# Tuning a helical minibinder against N-acylglucosamine 2-epimerase

The target is N-acylglucosamine 2-epimerase from Callorhinchus milii, in a sequence that may represent just one domain. The site is a largely helical surface of aromatic and aliphatic side chains, with charged residues among them. All structures and binding effects described here come from computation, and none from the bench.

Target sequence: CVSHRGFFTCLSQDGSCYDDLKYIWLQGRQVWTYCHLYRNVERFHTPEILNAAIKGGAFLLSHARVSPGSRKCAFVVRRGGAAVKVQRSMFSECFYVLAMDELWRVTGEERYKVRERD

Starting binder, 63 residues: MTFDEALEILKKYAPEEAYQEMKQKRSQYKKENGGYISFKQMVEVARVMLEYDVKAMLAALDN

Predicted structure:
């Protein structure tokens, strides 16, 4: 019910995270979805989809984690990456891992490989 | 949280197919962690949810 219009049109179209706020779990979901479509659906196996996924991945690598050595992710960051909120729940971390796993599957690049023990 | 608590969340908020798939795995997952959901299991639940969301989206696009 919540996402009948699909993942691509969610918070930024409503203006709730317009320009300044990025929800890490939604960013991870978006990256996962683009990678999944790119890998599995011929009509979406396009450079535009891949590039969008890679751009989202770069943002996550740079800004999702609270600190460089931590598994903990922010819940919300500003457009430039500054953490706004960190939650106890593991939602951000789950979607981050899913996004990185898909990016690794699509690209083969080591930077996306998430250590299971970390 | 317990695996059963995660199932209740799926029942309320996720596609029915995602709920049924995770319900089918209930016995296996509960054995693995004494009834509590691990981070690895939470990731798997999220992945199942996303896969069914995409499937529904693709079905809608084909109409």
């Amino acid at each position: 019910c919540v996402s009948h219009r699909g993942f691509f049109t969610c918070l930024s179209q409503d203006g709730s995270c317009y320009d300044d706020l990025k929800y890490i779990w939604l960013q991870g979901r978006q990256v996962w979805t683009y990678c999944h479509l790119y890998r599995n659906v011929e009509r979406f196996h396009t450079p535009e989809i891949l590039n969008a996924a890679i751009k989202g991945g770069a943002f996550l690598l740079s800004h999702a984690r609270v600190s460089p050595g931590s598994r903990k992710c922010a819940f919300v960051v500003r457009r430039g990456g500054a953490a706004v909120k960190v939650q106890r729940s593991m939602f951000s971390e789950c979607f981050y891992v899913l996004a990185m796993d898909e990016l690794w599957r699509v690209t083969g690049e080591e930077r996306y490989k998430v250590r299971e023990r970390d | 949280m317990t695996f059963d608590e995660a199932l209740e969340i799926l029942k309320k908020y996720a596609p029915e197919e995602a709920y049924q798939e995770m319900k089918q795995k209930r016995s296996q997952y509960k054995k693995e962690n004494g009834g509590y959901i691990s981070f690895k299991q939470m990731v798997e639940v999220a992945r199942v949810m996303l896969e069914y969301d995409v499937k529904a989206m693709l079905a809608a696009l084909d109409n």

The starting binder lays helix 3 across the site. At one end, its F39, M42 and V43 cover the target's surface around C94. In the middle, its A46, R47, L50, E51 and V54 face the target's F95, L98 and W32. At the far end, its M57, L58 and L61 meet the target's L37, V41 and F44, while binder D62 pairs with target R43.

Each variant is built from and compared with the reference, meaning the best design up to that point.

## 1. L61I

With L61I, the predicted interaction is essentially undisturbed. Leucine near the end of helix 3 rests against target F44, whereas isoleucine only grazes target R43. That the F44 contact can go at no clear cost suggests it contributes little. The starting design remains the reference.

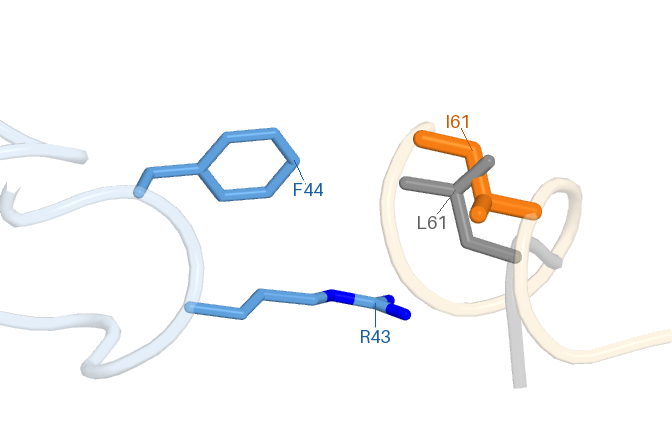
L61I beside target R43 and F44, with the old side chain in gray, the new one in orange and target residues in blue. Each close-up shows one of several predicted models, with close polar atoms joined by dashes; the text goes by what most predictions agree on, which may be fewer bonds.

## 2. I9Q and M49F

Together, I9Q and M49F seem to enhance predicted affinity. Position 9, in helix 1, makes no lasting contact before or after. In helix 3, phenylalanine replaces an unengaged methionine and reaches target W25 and F95. The binder also repositions, bringing its M1, A6 and L10 against target Q87, F91 and W25, respectively.

Adding a ring to this aromatic cluster is the likelier cause, although neither replacement is tested alone. Both pass into the new reference.

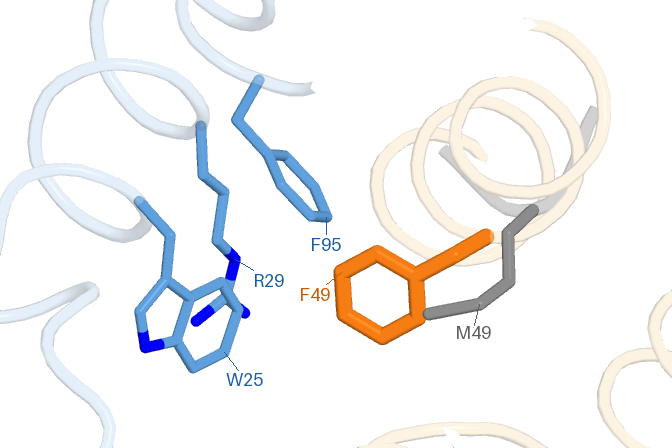
M49F with target W25, R29 and F95.

## 3. E51G and D62Y

When E51G and D62Y are applied, the model expects binding to weaken. Glutamate 51 lies against target W32, and glycine leaves almost nothing to cover that ring, besides being a poor helix former. Tyrosine 62 gives up the salt bridge to target R43 for glancing contact with it and V41. Either loss could be responsible, and the variant is set aside.

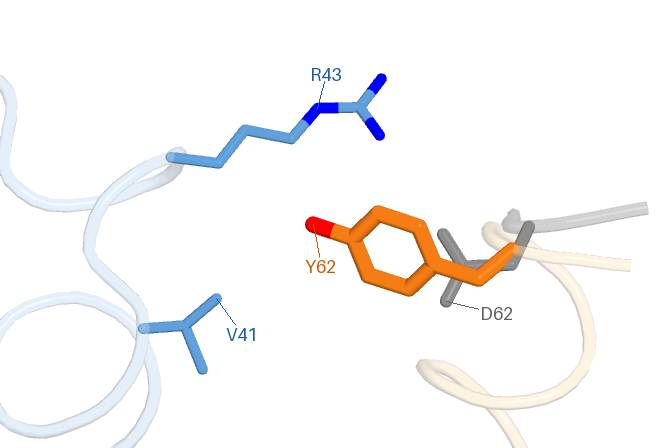
D62Y near target V41 and R43.

## 4. R47F

Consider R47F, which is predicted to hurt binding. Arginine in helix 3 contacts target L98 but sits near the like charge of target R105. Phenylalanine removes that charge, keeps L98 and adds target W32, so the local chemistry does not explain the result. The cost may lie elsewhere, since binder M1, A6 and L10 lose their recently gained contacts. Arginine stays.

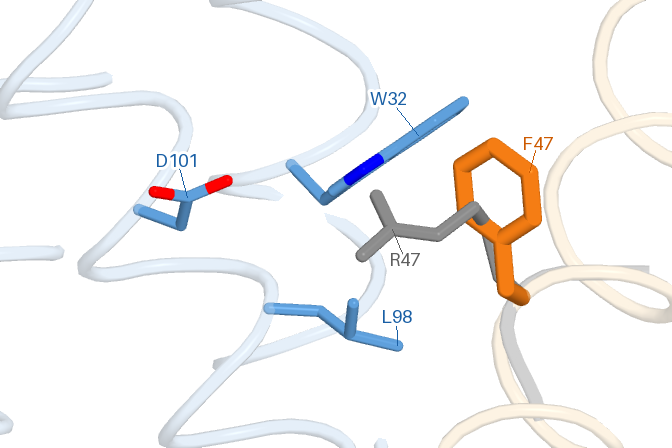
R47F among target W32, L98 and D101.

## 5. M1Q and L10V

Per the model, M1Q with L10V moves binding downward. The terminal methionine touches target Q87 and hydrogen-bonds through its backbone to target S89; glutamine instead lies against S89 and bonds to the backbone of target M90. In helix 1, leucine 10 spans target W25 and F91, and the shorter valine holds neither. That lost reach is a plausible cause, though it is not isolated. Neither replacement is kept.

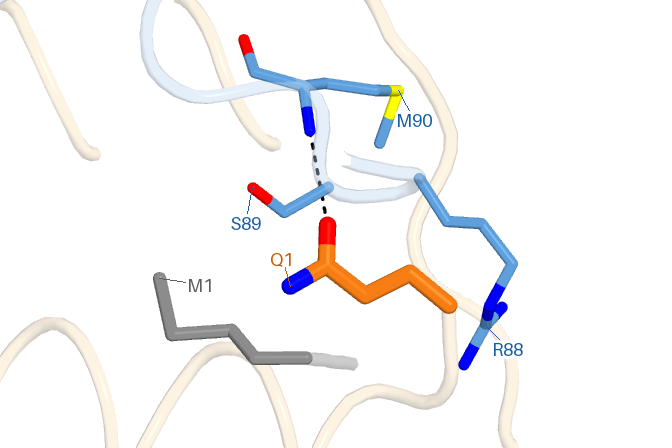
M1Q near target R88, S89 and M90, with the earlier binder superimposed on the new pose.

## 6. D53P

Should the binder carry D53P, its affinity is expected to fall. Aspartate forms a salt bridge with target R29, while proline has no lasting partner. Proline also lacks the amide hydrogen needed within a helix, so strain in helix 3 may matter as much as the missing charge, or more. The reference stands.

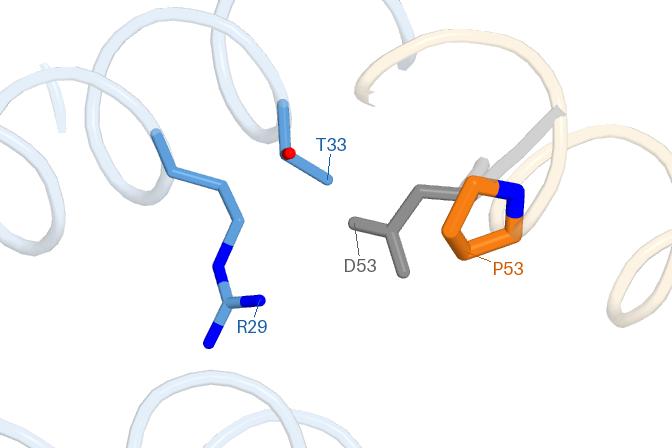
D53P beside target R29 and T33.

## 7. A46I

Due to A46I, the predicted interaction is reinforced. Alanine in helix 3 reaches only target F95. Isoleucine extends to F91, C94 and L98 as well, apparently filling a hydrophobic hollow that a methyl group leaves mostly empty. The gain comes even though binder F49 loses target W25, and this single replacement gives us the new reference.

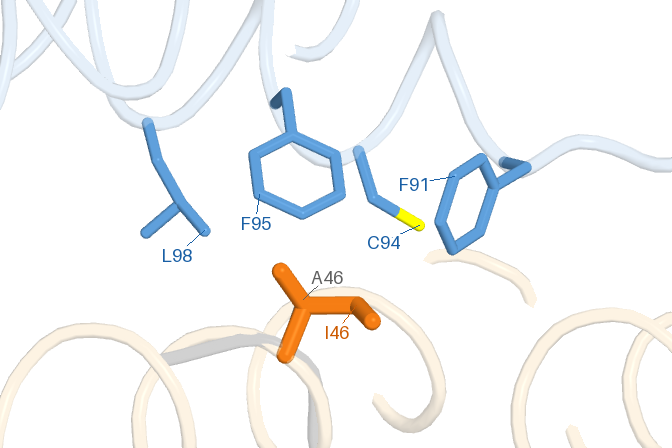
A46I surrounded by target F91, C94, F95 and L98.

## 8. S27N and D53N

S27N and D53N seem to leave predicted affinity intact. Position 27, in helix 2, has no regular target partner as either residue. Asparagine 53 turns the salt bridge with target R29 into a hydrogen bond. The charge therefore looks dispensable, which favors helix disruption as the explanation for the proline result. The reference is unchanged.

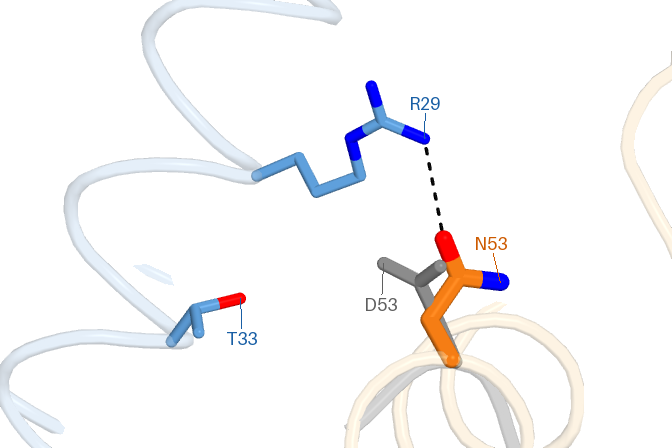
D53N with target R29 and T33.

## 9. F3L, L10S and F39Y

With F3L, L10S and F39Y in place, modelled binding weakens. The binder settles differently, and position 3 goes from skimming target S89 and C94 to lying against target F44. Serine 10 trades leucine's cover of target W25 and F91 for a backbone hydrogen bond to target R29. Tyrosine 39 retains target R71, M90 and C94 but loses E93 and V97.

Added polarity at two hydrophobic contacts may be the trouble, but the effects cannot be separated. None is retained.

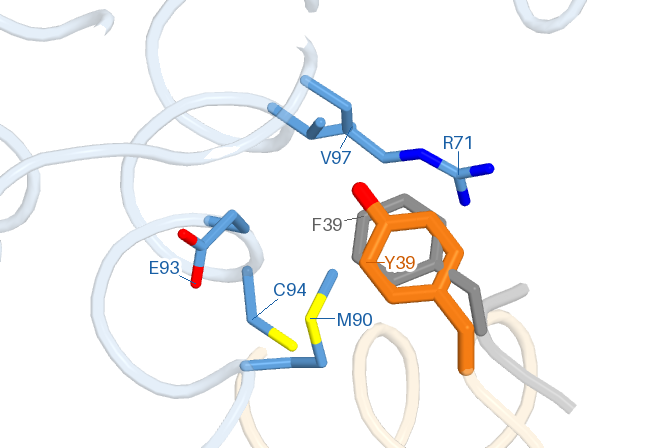
F39Y with target R71, M90, E93, C94 and V97.

## 10. K30L, I46L and D53E

Now take K30L, I46L and D53E, a combination predicted to hurt binding. Position 30, in helix 2, stays out of the interface, and glutamate 53 preserves the salt bridge to target R29. Leucine 46 keeps target F91, C94 and F95 but lets go of L98. Its different branching may suit the hollow less well, though the other replacements could contribute. The reference holds.

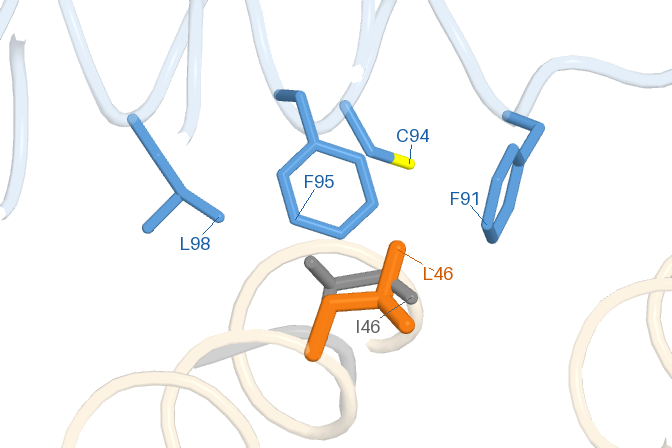
I46L among target F91, C94, F95 and L98.

## 11. S27N, E51L and D53N

In the model, S27N, E51L and D53N move binding upward. Asparagine 27 again has no partner, and asparagine 53 only brushes target R29 in place of the salt bridge. Leucine 51 lies against target W32, as glutamate did. In helix 1, binder F3 and L7 gain target F91, and Y13 gains a backbone hydrogen bond to R29, while binder I46 loses F91.

Variant 8 makes the other two replacements in the same reference without benefit, so E51L is what makes the difference here. Leucine presumably suits the tryptophan's surface better than a side chain ending in a charge. All three enter the new reference.

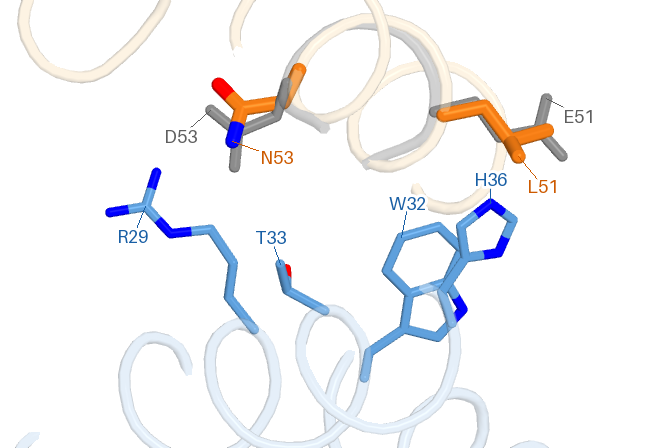
E51L and D53N with target R29, W32, T33 and H36.

## 12. M1Q

Should the binder carry M1Q alone, its affinity is expected to hold steady. In this reference, methionine only skims target Q87 and S89, and glutamine makes no lasting contact. This hints that L10V was the costly part of variant 5, although M1 was more engaged in that earlier reference. Methionine remains.

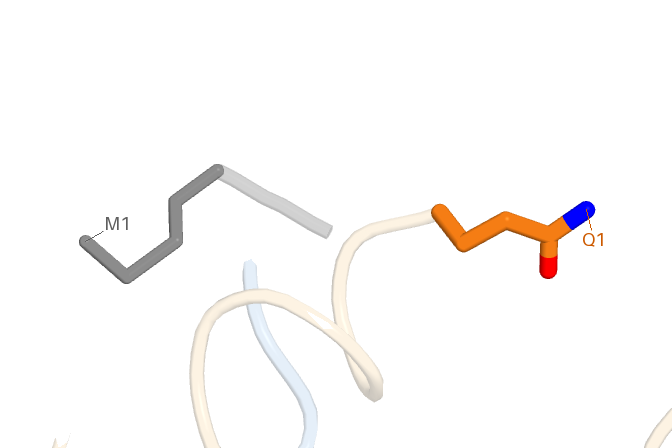
M1Q, with the earlier binder superimposed on the new pose and no target residue near enough to draw.

## 13. I46M

Due to I46M, the predicted interaction is undermined. Isoleucine currently contacts target C94, F95 and L98; methionine picks up F91 but drops L98, the same residue that leucine missed. The hollow appears to reward shape as well as hydrophobicity, with isoleucine's compact branch fitting better than a flexible chain. Isoleucine stays.

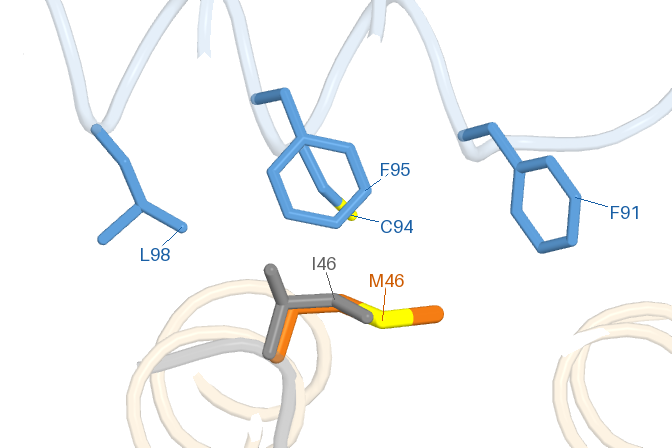
I46M among target F91, C94, F95 and L98.

## 14. V54A and L58I

V54A and L58I appear to leave modelled affinity about where it was. Valine 54 lies against target W32 and T33, whereas alanine only grazes W32 and H36. Isoleucine 58 keeps leucine's contacts with target L37 and V41. This stretch of helix 3 seems less particular about shape than position 46. The reference does not change.

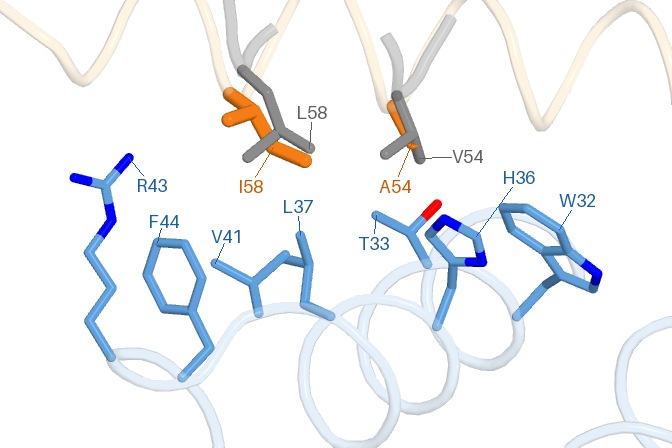
L58I and V54A along target W32, T33, H36, L37, V41, R43 and F44.

## 15. R47Y

When R47Y is applied, predicted binding persists essentially unchanged. Tyrosine keeps arginine's contact with target L98 and adds W32, just as phenylalanine did. Tyrosine's hydroxyl might be better tolerated near target D101, but the references differ, so the two rings cannot be compared directly. Neither improves on arginine, which remains.

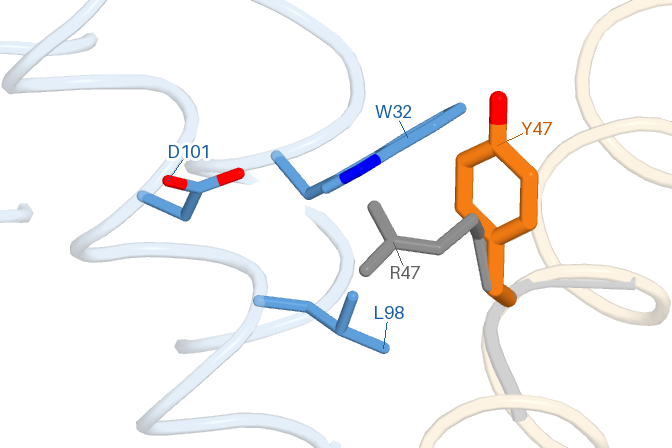
R47Y among target W32, L98 and D101.

## 16. L50R and L61D

Let's turn to L50R and L61D, which are predicted to hurt binding. Leucine 50 sits centrally, against target R29, W32, F95 and L98. Arginine loses L98 and, despite a hydrogen bond to target T33, puts a positive charge beside R29. Aspartate 61 exchanges contact with target F44 for a salt bridge to target R43.

Since losing F44 was tolerated in variant 1, the charge at position 50 is the stronger suspect. Both replacements are dropped.

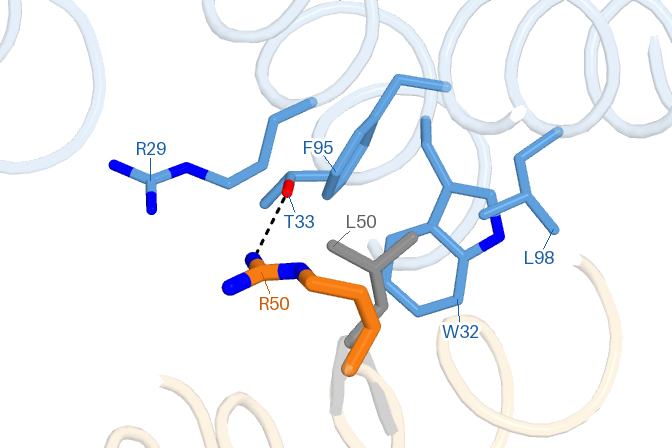
L50R with target R29, W32, T33, F95 and L98.

## 17. A6W and Y13Q

Per the model, A6W with Y13Q moves binding neither up nor down. Tryptophan extends alanine's contact with target F91 to include F95. Glutamine gives up tyrosine's contact with target W25 and its backbone hydrogen bond to target R29. Binder F3, L7 and L10 also lose contacts, while M1 gains some. Gains and losses may be cancelling, and the reference stays.

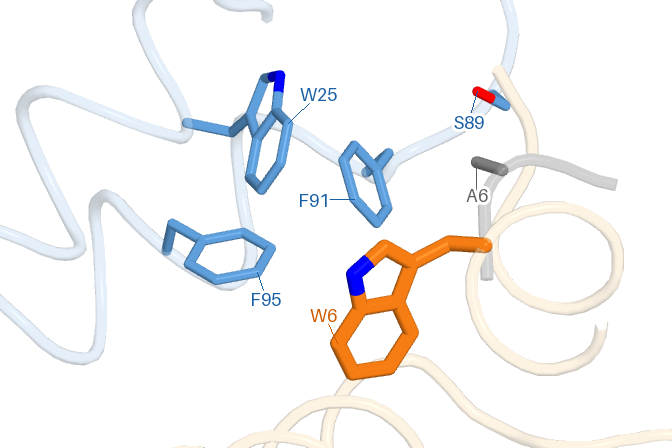
A6W near target W25, S89, F91 and F95.

## 18. L7A, M42V and R47F

Should the binder carry L7A, M42V and R47F, its affinity is expected to fall sharply. Alanine 7 loses leucine's contact with target F91. Valine 42 sits more firmly against target M90 and C94 than methionine does, and phenylalanine 47 again adds target W32 to L98. Elsewhere, binder F3 leaves F91 and binder F49 leaves target F95.

R47F was unfavorable alone in an earlier reference, and thinner cover of the target's rings may compound it, but the contacts do not fully explain so large a drop. The variant is discarded.

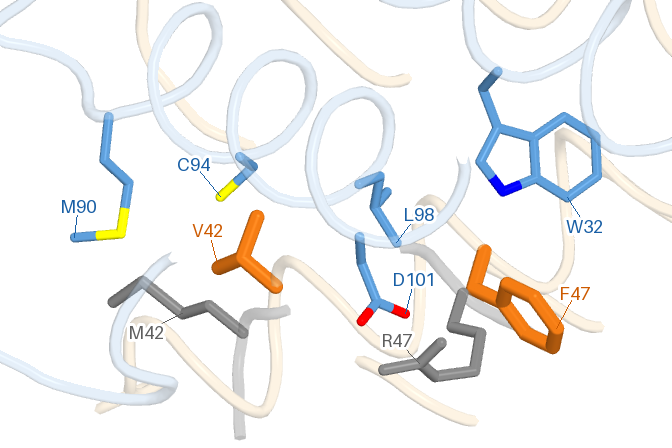
R47F and M42V with target W32, M90, C94, L98 and D101.

## What this target wants from a binder

The best design overall is variant 11, carrying I9Q, S27N, A46I, M49F, E51L and D53N. It is predicted to bind far better than the starting design, and its interface is modelled with confidence.

Final binder: MTFDEALEQLKKYAPEEAYQEMKQKRNQYKKENGGYISFKQMVEVIRVFLLYNVKAMLAALDN

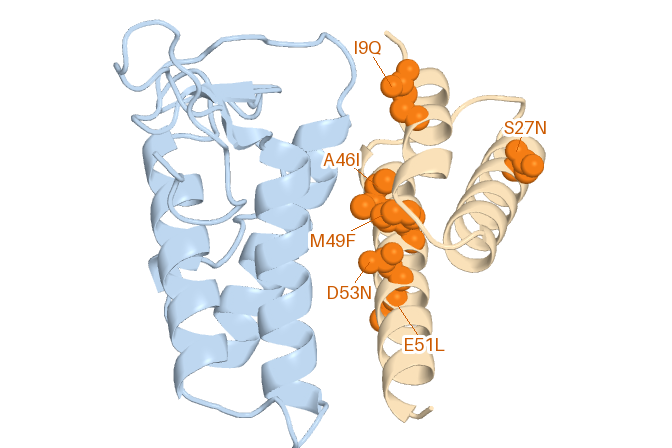
The final complex, with the target in pale blue, the binder in pale orange and side chains that differ from the start as orange spheres.

The predictions favor a continuous hydrophobic stripe along helix 3. The best supported choices are isoleucine at binder position 46, against target C94, F95 and L98, and leucine at 51, against target W32. Between them, L50 bridges both patches, and phenylalanine at 49 appears well suited to target F95. Binder F39 and V43 anchor one end around target C94, while V54, M57, L58 and L61 continue the stripe toward target L37, V41 and F44.

Helix 1 adds a second contact surface, with F3, A6, L7 and L10 around target F91, and L10 and Y13 against target W25. Leucine at 10 looks worth keeping, since both variants that shorten it fare worse, albeit alongside other replacements. Position 53 accepts aspartate or asparagine, and conservative changes at 54, 58 and 61 appear tolerated.

The predictions argue against proline within helix 3, methionine at 46 and phenylalanine at 47. On the weaker evidence of combined replacements, they also disfavor leucine at 46, a positive charge at 50 and glycine at 51. Extra contacts alone are a poor guide on this surface: the model favors nonpolar side chains whose shape fits the space available.